# Mutating a minibinder against thioredoxin

The target is thioredoxin from Bacteria candidate phyla.

Target sequence: MAMNLTDQNFDQEVKQFDGVVLVDFFAPWCGPCQMQAPIIDELAKEFSANDKVKIVKIDVDQSKTTASEFQVMSIPTLKIFKNGQVVDETMGLQNKDALVEKINQHLK

Starting binder sequence: SLEETARAFVEKFREELRELVENGDDEGFEEFVLRLWVGVDEEDPIFQAFDEEVKRRIKEEIEAEQ

Predicted structure:
């Protein structure tokens, strides 16, 4: 459900997006990341009709340039971008209601 | 799945995991696996299941070489 990004399309899909983007930085070997994944898919479904919100994910092992650029030092890490700039971030497993609140806070 | 994630974890960190098993460093092994489980108690049953699967897989690799 959430779109998987790479170093090749991150700028287009996140930095150039007019609105709020939640990015899930993960790796397939990360246990807690796999627990986070269904929550991210639920968010993508909940916001699917809102053209000002995008929910995406990126594998830090396959996209090392992007992970380094945003100084992702632990996973899972969720970063919220607004109009191309990081405006919020969290580390560790996060529940859906907390993420919905953060997204709505930045839509204002 | 838990099994697929544990397999990927072993593939990623094989050298470190093997060293910890071969040295008999059970506490170090658990700490290494736990480092991504921020805020999770080491007695959490989901973490324990993951830790056990990782340990099982690395021990199988070591035994297969003998």
């Amino acid at each position: 459900m959430a779109m998987n990004l790479t170093d090749q399309n991150f700028d287009q899909e996140v930095k150039q997006f007019d609105g709020v983007v939640l990015v899930d930085f993960f790796a397939p070997w990360c246990g807690p990341c796999q627990m986070q994944a269904p929550i991210i898919d639920e968010l993508a479904k909940e916001f699917s009709a809102n053209d000002k919100v995008k929910i995406v994910k990126i594998d830090v092992d396959q996209s090392k340039t992007t992970a380094s650029e945003f100084q992702v030092m632990s996973i899972p890490t969720l970063k919220i971008f607004k109009n191309g700039q990081v405006v919020d971030e969290t580390m560790g497993l996060q529940n859906k209601d907390a993420l919905v609140e953060k997204i709505n806070q930045h839509l204002k | 799945s838990l099994e697929e994630t544990a397999r990927a974890f072993v593939e990623k960190f094989r050298e470190e995991l093997r060293e910890l098993v071969e040295n008999g460093d059970d506490e170090g092994f658990e700490e290494f696996v736990l480092r991504l489980w921020v805020g999770v108690d080491e007695e959490d049953p989901i973490f324990q299941a993951f830790d056990e699967e990782v340990k099982r897989r690395i021990k199988e690799e070591i035994e297969a070489e003998q």

Every structure and effect reported here is a computed prediction, not a measurement.

## Design 1: V40F

Predicted binding to the target after V40F: reduced. Binder Val40 sits in a loop and makes no consistent contact with the target. With the larger phenylalanine there, the model cannot place the binder with confidence, so there are no new contacts to explain the decline. The starting sequence remains the working design.

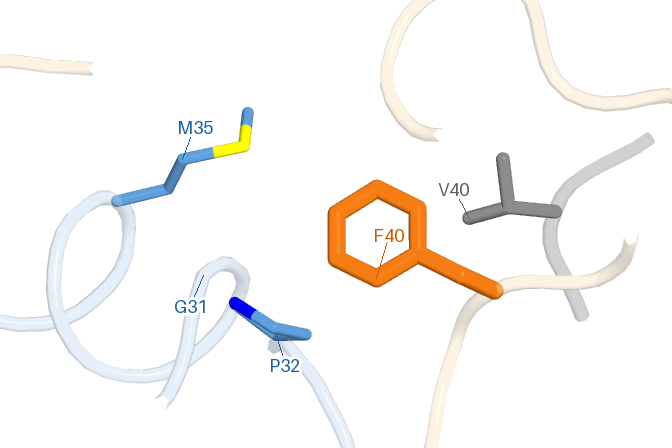
V40F with target Gly31, Pro32 and Met35; in the close-ups, the old side chain is gray, the new one orange and target residues blue. In every panel, a dashed line is a polar contact in that particular model; the text follows the consensus of the predictions, so the two can differ.

## Design 2: V38P

For predicted binding, V38P is harmful. Val38, in the same binder loop, also lacks a stable target contact. Proline only grazes target Ser74 and Ile75, while binder Leu36 loses its packing against target Cys30 and Pro32. Proline restricts the backbone, so it may reshape the loop at its neighbor's expense. Val38 stays.

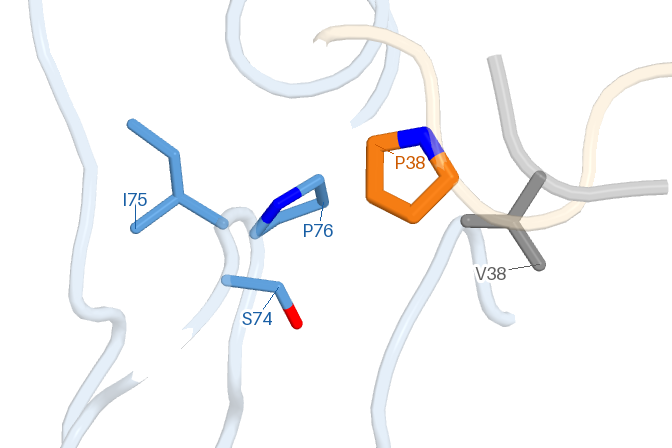
V38P with target Ser74, Ile75 and Pro76.

## Design 3: L36M

I'd call L36M a setback for predicted binding. Leu36, in the binder's second helix, rests against target Trp29, Cys30 and Pro32. The methionine variant gives no reliable binding arrangement. Methionine is also hydrophobic, but its flexible, unbranched chain may offer this patch a less definite shape. The mutation is dropped.

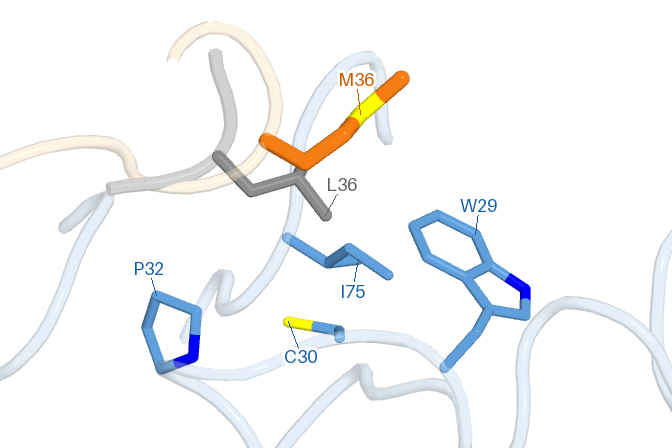
L36M with target Trp29, Cys30, Pro32 and Ile75.

## Design 4: L36W

Introduced into the working design, L36W is predicted to tighten binding. Where leucine touches target Trp29, Cys30 and Pro32, tryptophan packs against Trp29 alone. A broad, rigid ring may suit the target's own tryptophan better than leucine or methionine does, enough to outweigh the contacts given up. L36W joins the working design.

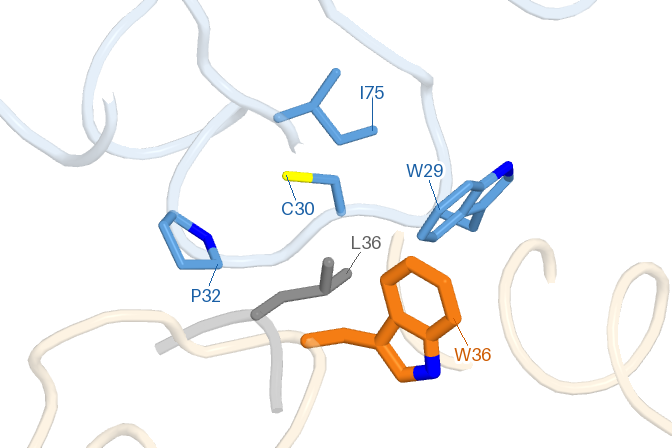
L36W with target Trp29, Cys30, Pro32 and Ile75.

## Design 5: F50L

The model suggests that F50L leaves affinity much lower than before. Phe50, in the binder's third helix, only brushes target Trp29, and with leucine the placement of the binder becomes uncertain. So light a contact hardly explains the loss. The phenyl ring may instead support the binder's own packing. Phe50 is kept.

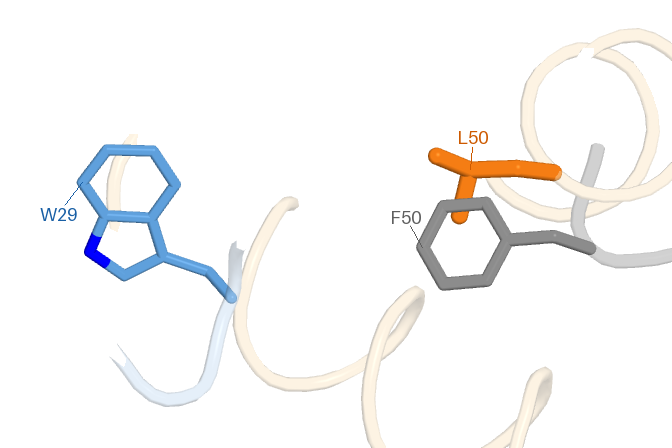
F50L with target Trp29.

## Design 6: K12Y

Predicted binding after K12Y: sharply reduced. Lys12, in the binder's first helix, lies against target Trp29 and forms a salt bridge with target Asp61, though it is also near the like charge of target Lys64. Tyrosine removes the positive charge, and no dependable complex emerges. I infer that the salt bridge is worth more than relief from any repulsion. Lys12 stays.

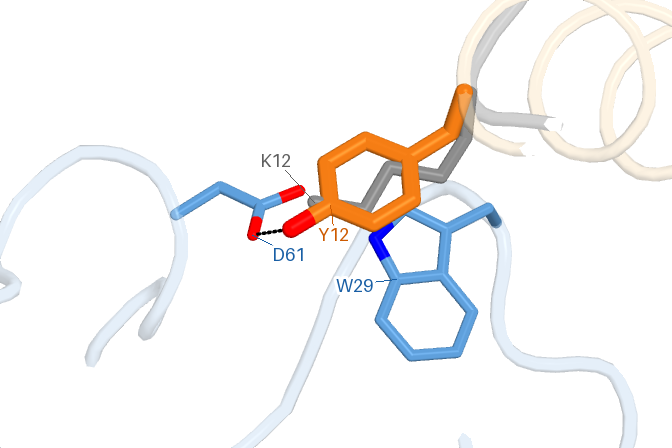
K12Y with target Trp29 and Asp61.

## Design 7: F13Y

For predicted binding, F13Y is very harmful. Binder Phe13, also in the first helix, packs against target Trp29. Tyrosine adds just a hydroxyl, yet the model no longer settles on a binding arrangement. The site may lack either room or a hydrogen-bond partner for that polar group. The working design is unchanged.

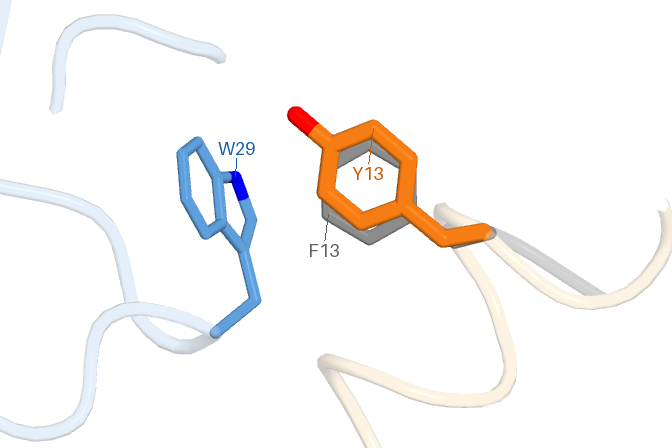
F13Y with target Trp29.

## Design 8: F13L

I'd call F13L a large loss for predicted binding. Leucine keeps the position hydrophobic but removes the ring that meets target Trp29, and the resulting complex is uncertain. Taken with tyrosine, this suggests that binder position 13 needs both an aromatic shape and a nonpolar edge. Phe13 stays.

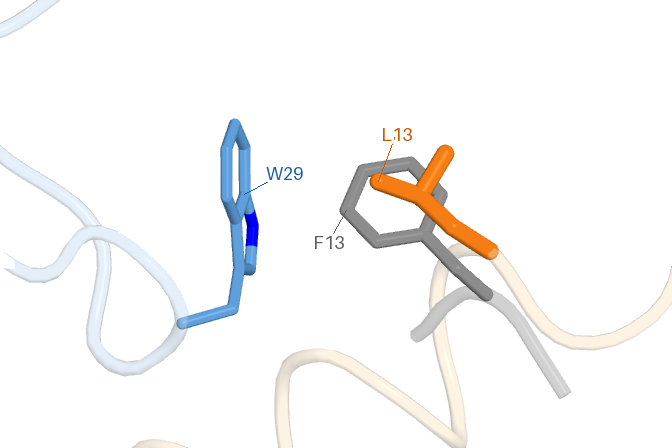
F13L with target Trp29.

## Design 9: F50I

In the working design, F50I is expected to loosen binding greatly. Isoleucine replaces the ring that skims target Trp29 and, like leucine, leaves the binder without a trustworthy position. Both side chains are smaller than phenylalanine and shaped differently, so hydrophobicity alone appears insufficient here. The mutation is set aside.

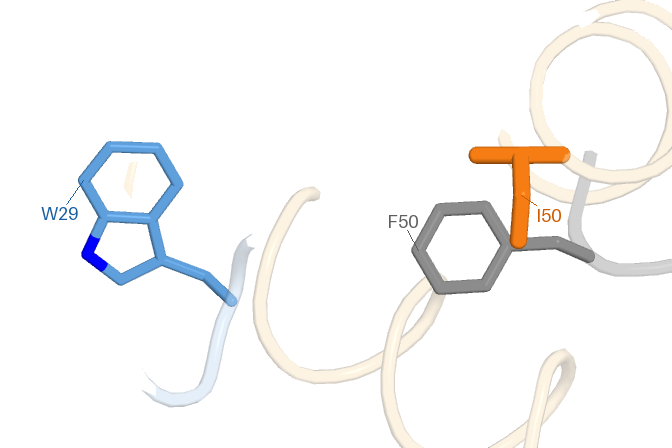
F50I with target Trp29.

## Design 10: V40F

The model suggests that V40F, now made alongside Trp36, leaves affinity higher than before. Binder Val40 has no lasting target contact, whereas phenylalanine packs against target Pro32 and Met35. Its ring plausibly reaches a nonpolar surface that valine is too short to cover.

The same mutation lowers predicted binding in design 1, and the only difference between the two backgrounds is L36W. Trp36 may position the loop so that the ring can engage, although the contacts do not show how. The working design now carries L36W+V40F.

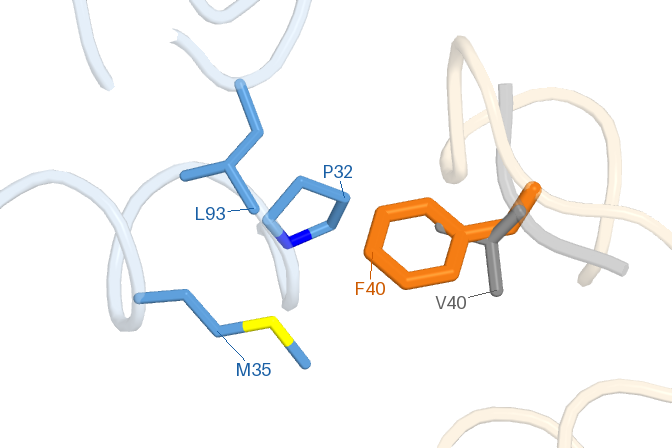
V40F with target Pro32, Met35 and Leu93.

## Design 11: F40S

Predicted binding after F40S: greatly reduced. Binder Phe40 covers target Pro32 and Met35, while serine holds no steady contact with the target. A small, polar side chain presumably leaves this hydrophobic patch uncovered. Phe40 is retained.

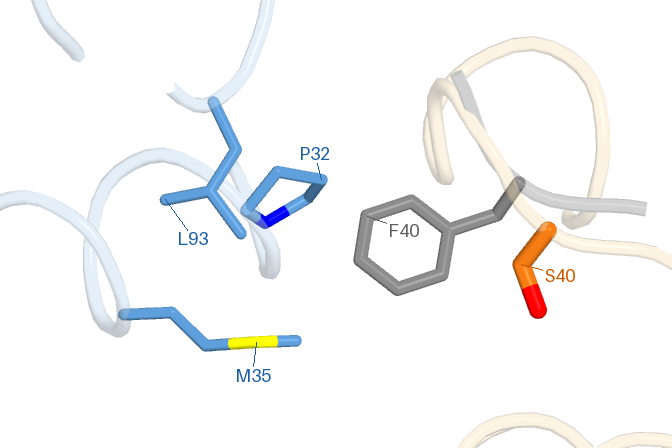
F40S with target Pro32, Met35 and Leu93.

## Design 12: F50W

For predicted binding, F50W is strongly detrimental. Tryptophan brushes target Trp29 just as binder Phe50 does, so the contacts do not explain the result. With two smaller side chains and now a larger aromatic one all faring poorly, a close fit within the binder seems the likelier constraint. Phe50 stays.

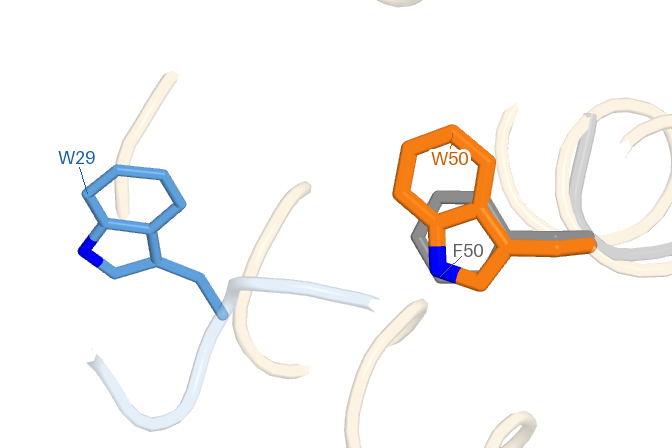
F50W with target Trp29.

## Design 13: K12L

I'd call K12L a major setback for predicted binding. Leucine could in principle offer target Trp29 a nonpolar surface, as the hydrocarbon stem of binder Lys12 does, but it cannot form the salt bridge to target Asp61. The model finds no convincing placement. Two uncharged replacements now point toward a need for the charge, though both also change the shape. Lys12 is kept.

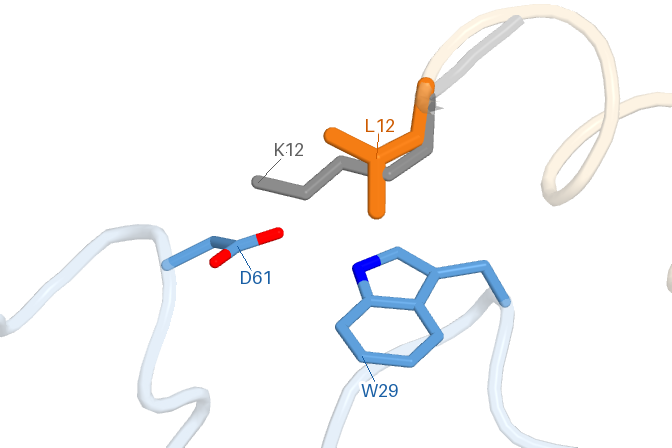
K12L, with the variant laid onto the earlier design's pose, beside target Trp29 and Asp61.

## Design 14: F40R

Built into the working design, F40R is predicted to weaken binding substantially. Firm packing against target Pro32 and Met35 gives way to glancing contact with target Met35 and Leu93. Arginine has reach, but its charged tip is probably a poor match for these nonpolar residues. The mutation is not carried forward.

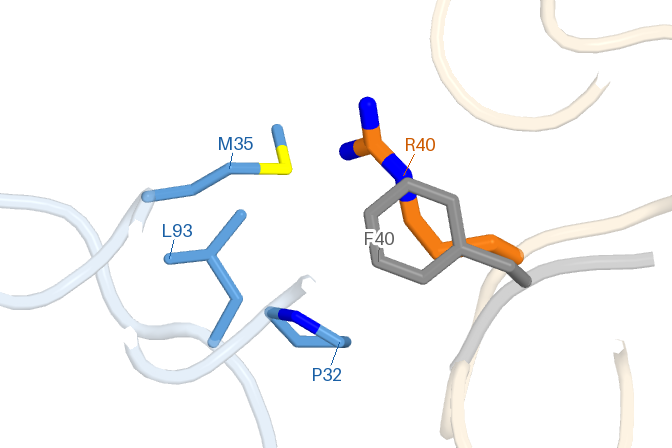
F40R with target Pro32, Met35 and Leu93.

## Design 15: F40I

The model suggests that F40I leaves affinity lower than before. Isoleucine only grazes target Pro32 and loses the contact that binder Phe40 makes with target Met35. The decline is milder than with serine or arginine, which fits a site that prefers hydrophobic side chains but needs a broad ring to span both residues. Phe40 stays.

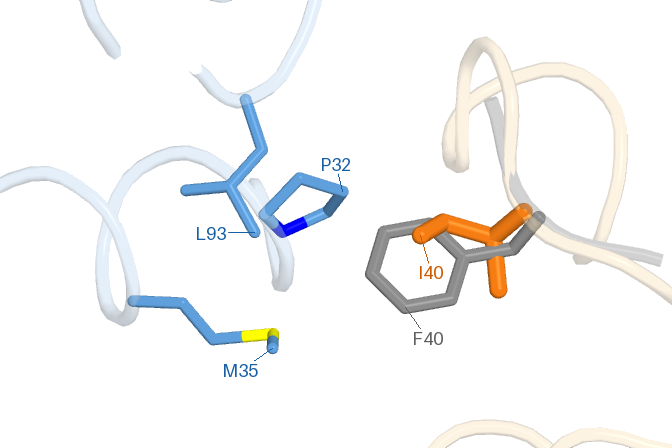
F40I with target Pro32, Met35 and Leu93.

## Design 16: F13M

Predicted binding after F13M: markedly reduced. Binder Phe13 lies against target Trp29, and with methionine the model again cannot position the binder reliably. A flexible hydrophobic chain apparently cannot stand in for the flat phenyl ring, any more than leucine can. The working design keeps Phe13.

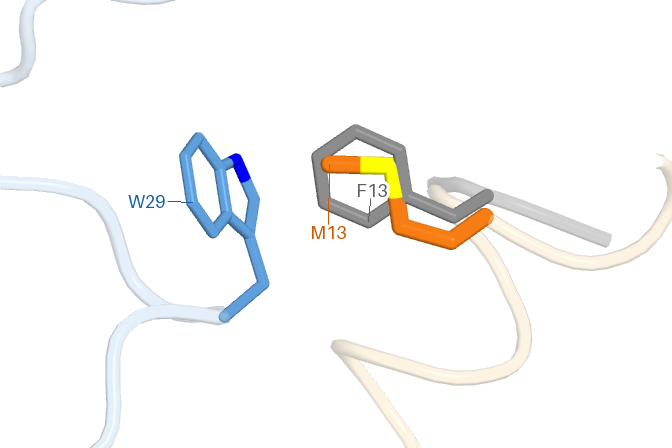
F13M with target Trp29.

## Design 17: F50V

For predicted binding, F50V is very damaging. Valine loses the light touch that binder Phe50 has on target Trp29. Binder Thr5, in the first helix, also loses its packing against target Trp29 and Gln34. This effect on another helix supports the idea that Phe50 holds the binding surface in shape. The mutation is dropped.

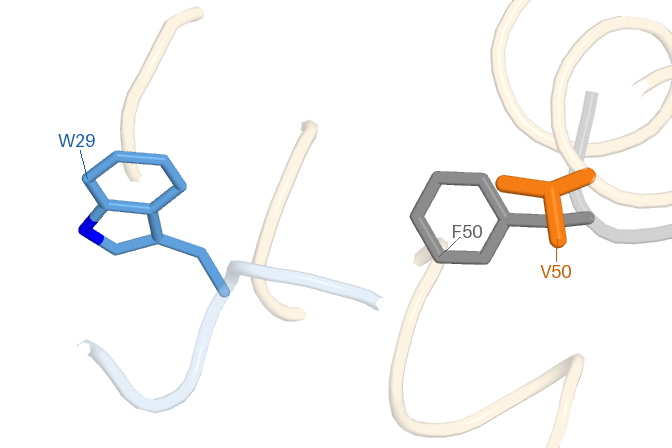
F50V with target Trp29.

## The final design: L36W+V40F

The best design overall is design 10, which carries L36W+V40F. Its predicted binding is far better than that of the starting sequence, and its interface is modelled with confidence.

Final binder sequence: SLEETARAFVEKFREELRELVENGDDEGFEEFVLRWWVGFDEEDPIFQAFDEEVKRRIKEEIEAEQ

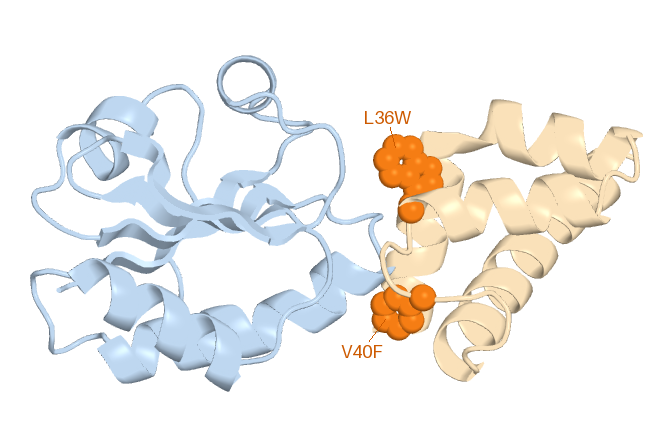
The whole final complex, with the target pale blue, the binder pale orange and the side chains that differ from the start as orange spheres.

## What the predictions favor for this target

The predictions favor a binder that surrounds target Trp29. Binder Thr5, Ala8, Phe9, Lys12, Phe13 and Trp36 all pack against it, and Thr5 also meets target Gln34. Tryptophan is the best of the residues tried at binder position 36. Position 13 favors phenylalanine over tyrosine, leucine and methionine. Position 12 favors lysine, which combines packing with a salt bridge to target Asp61.

A second, largely nonpolar patch comprises target Gly31, Pro32 and Met35. Binder Trp37 covers Gly31 and Pro32, Ile46 meets Met35, and Phe40 spans Pro32 and Met35. Position 40 favors a large hydrophobic ring, but that gain appears with Trp36 and not with Leu36. Binder positions 5, 8, 9, 37 and 46 are never mutated, so their preferences remain untested.

The predictions argue against uncharged replacements for binder Lys12, proline at position 38, and small or charged side chains in place of Phe40. They also favor leaving Phe50 alone: it has little direct contact with the target, yet every replacement tried, smaller or larger, sharply lowers predicted binding.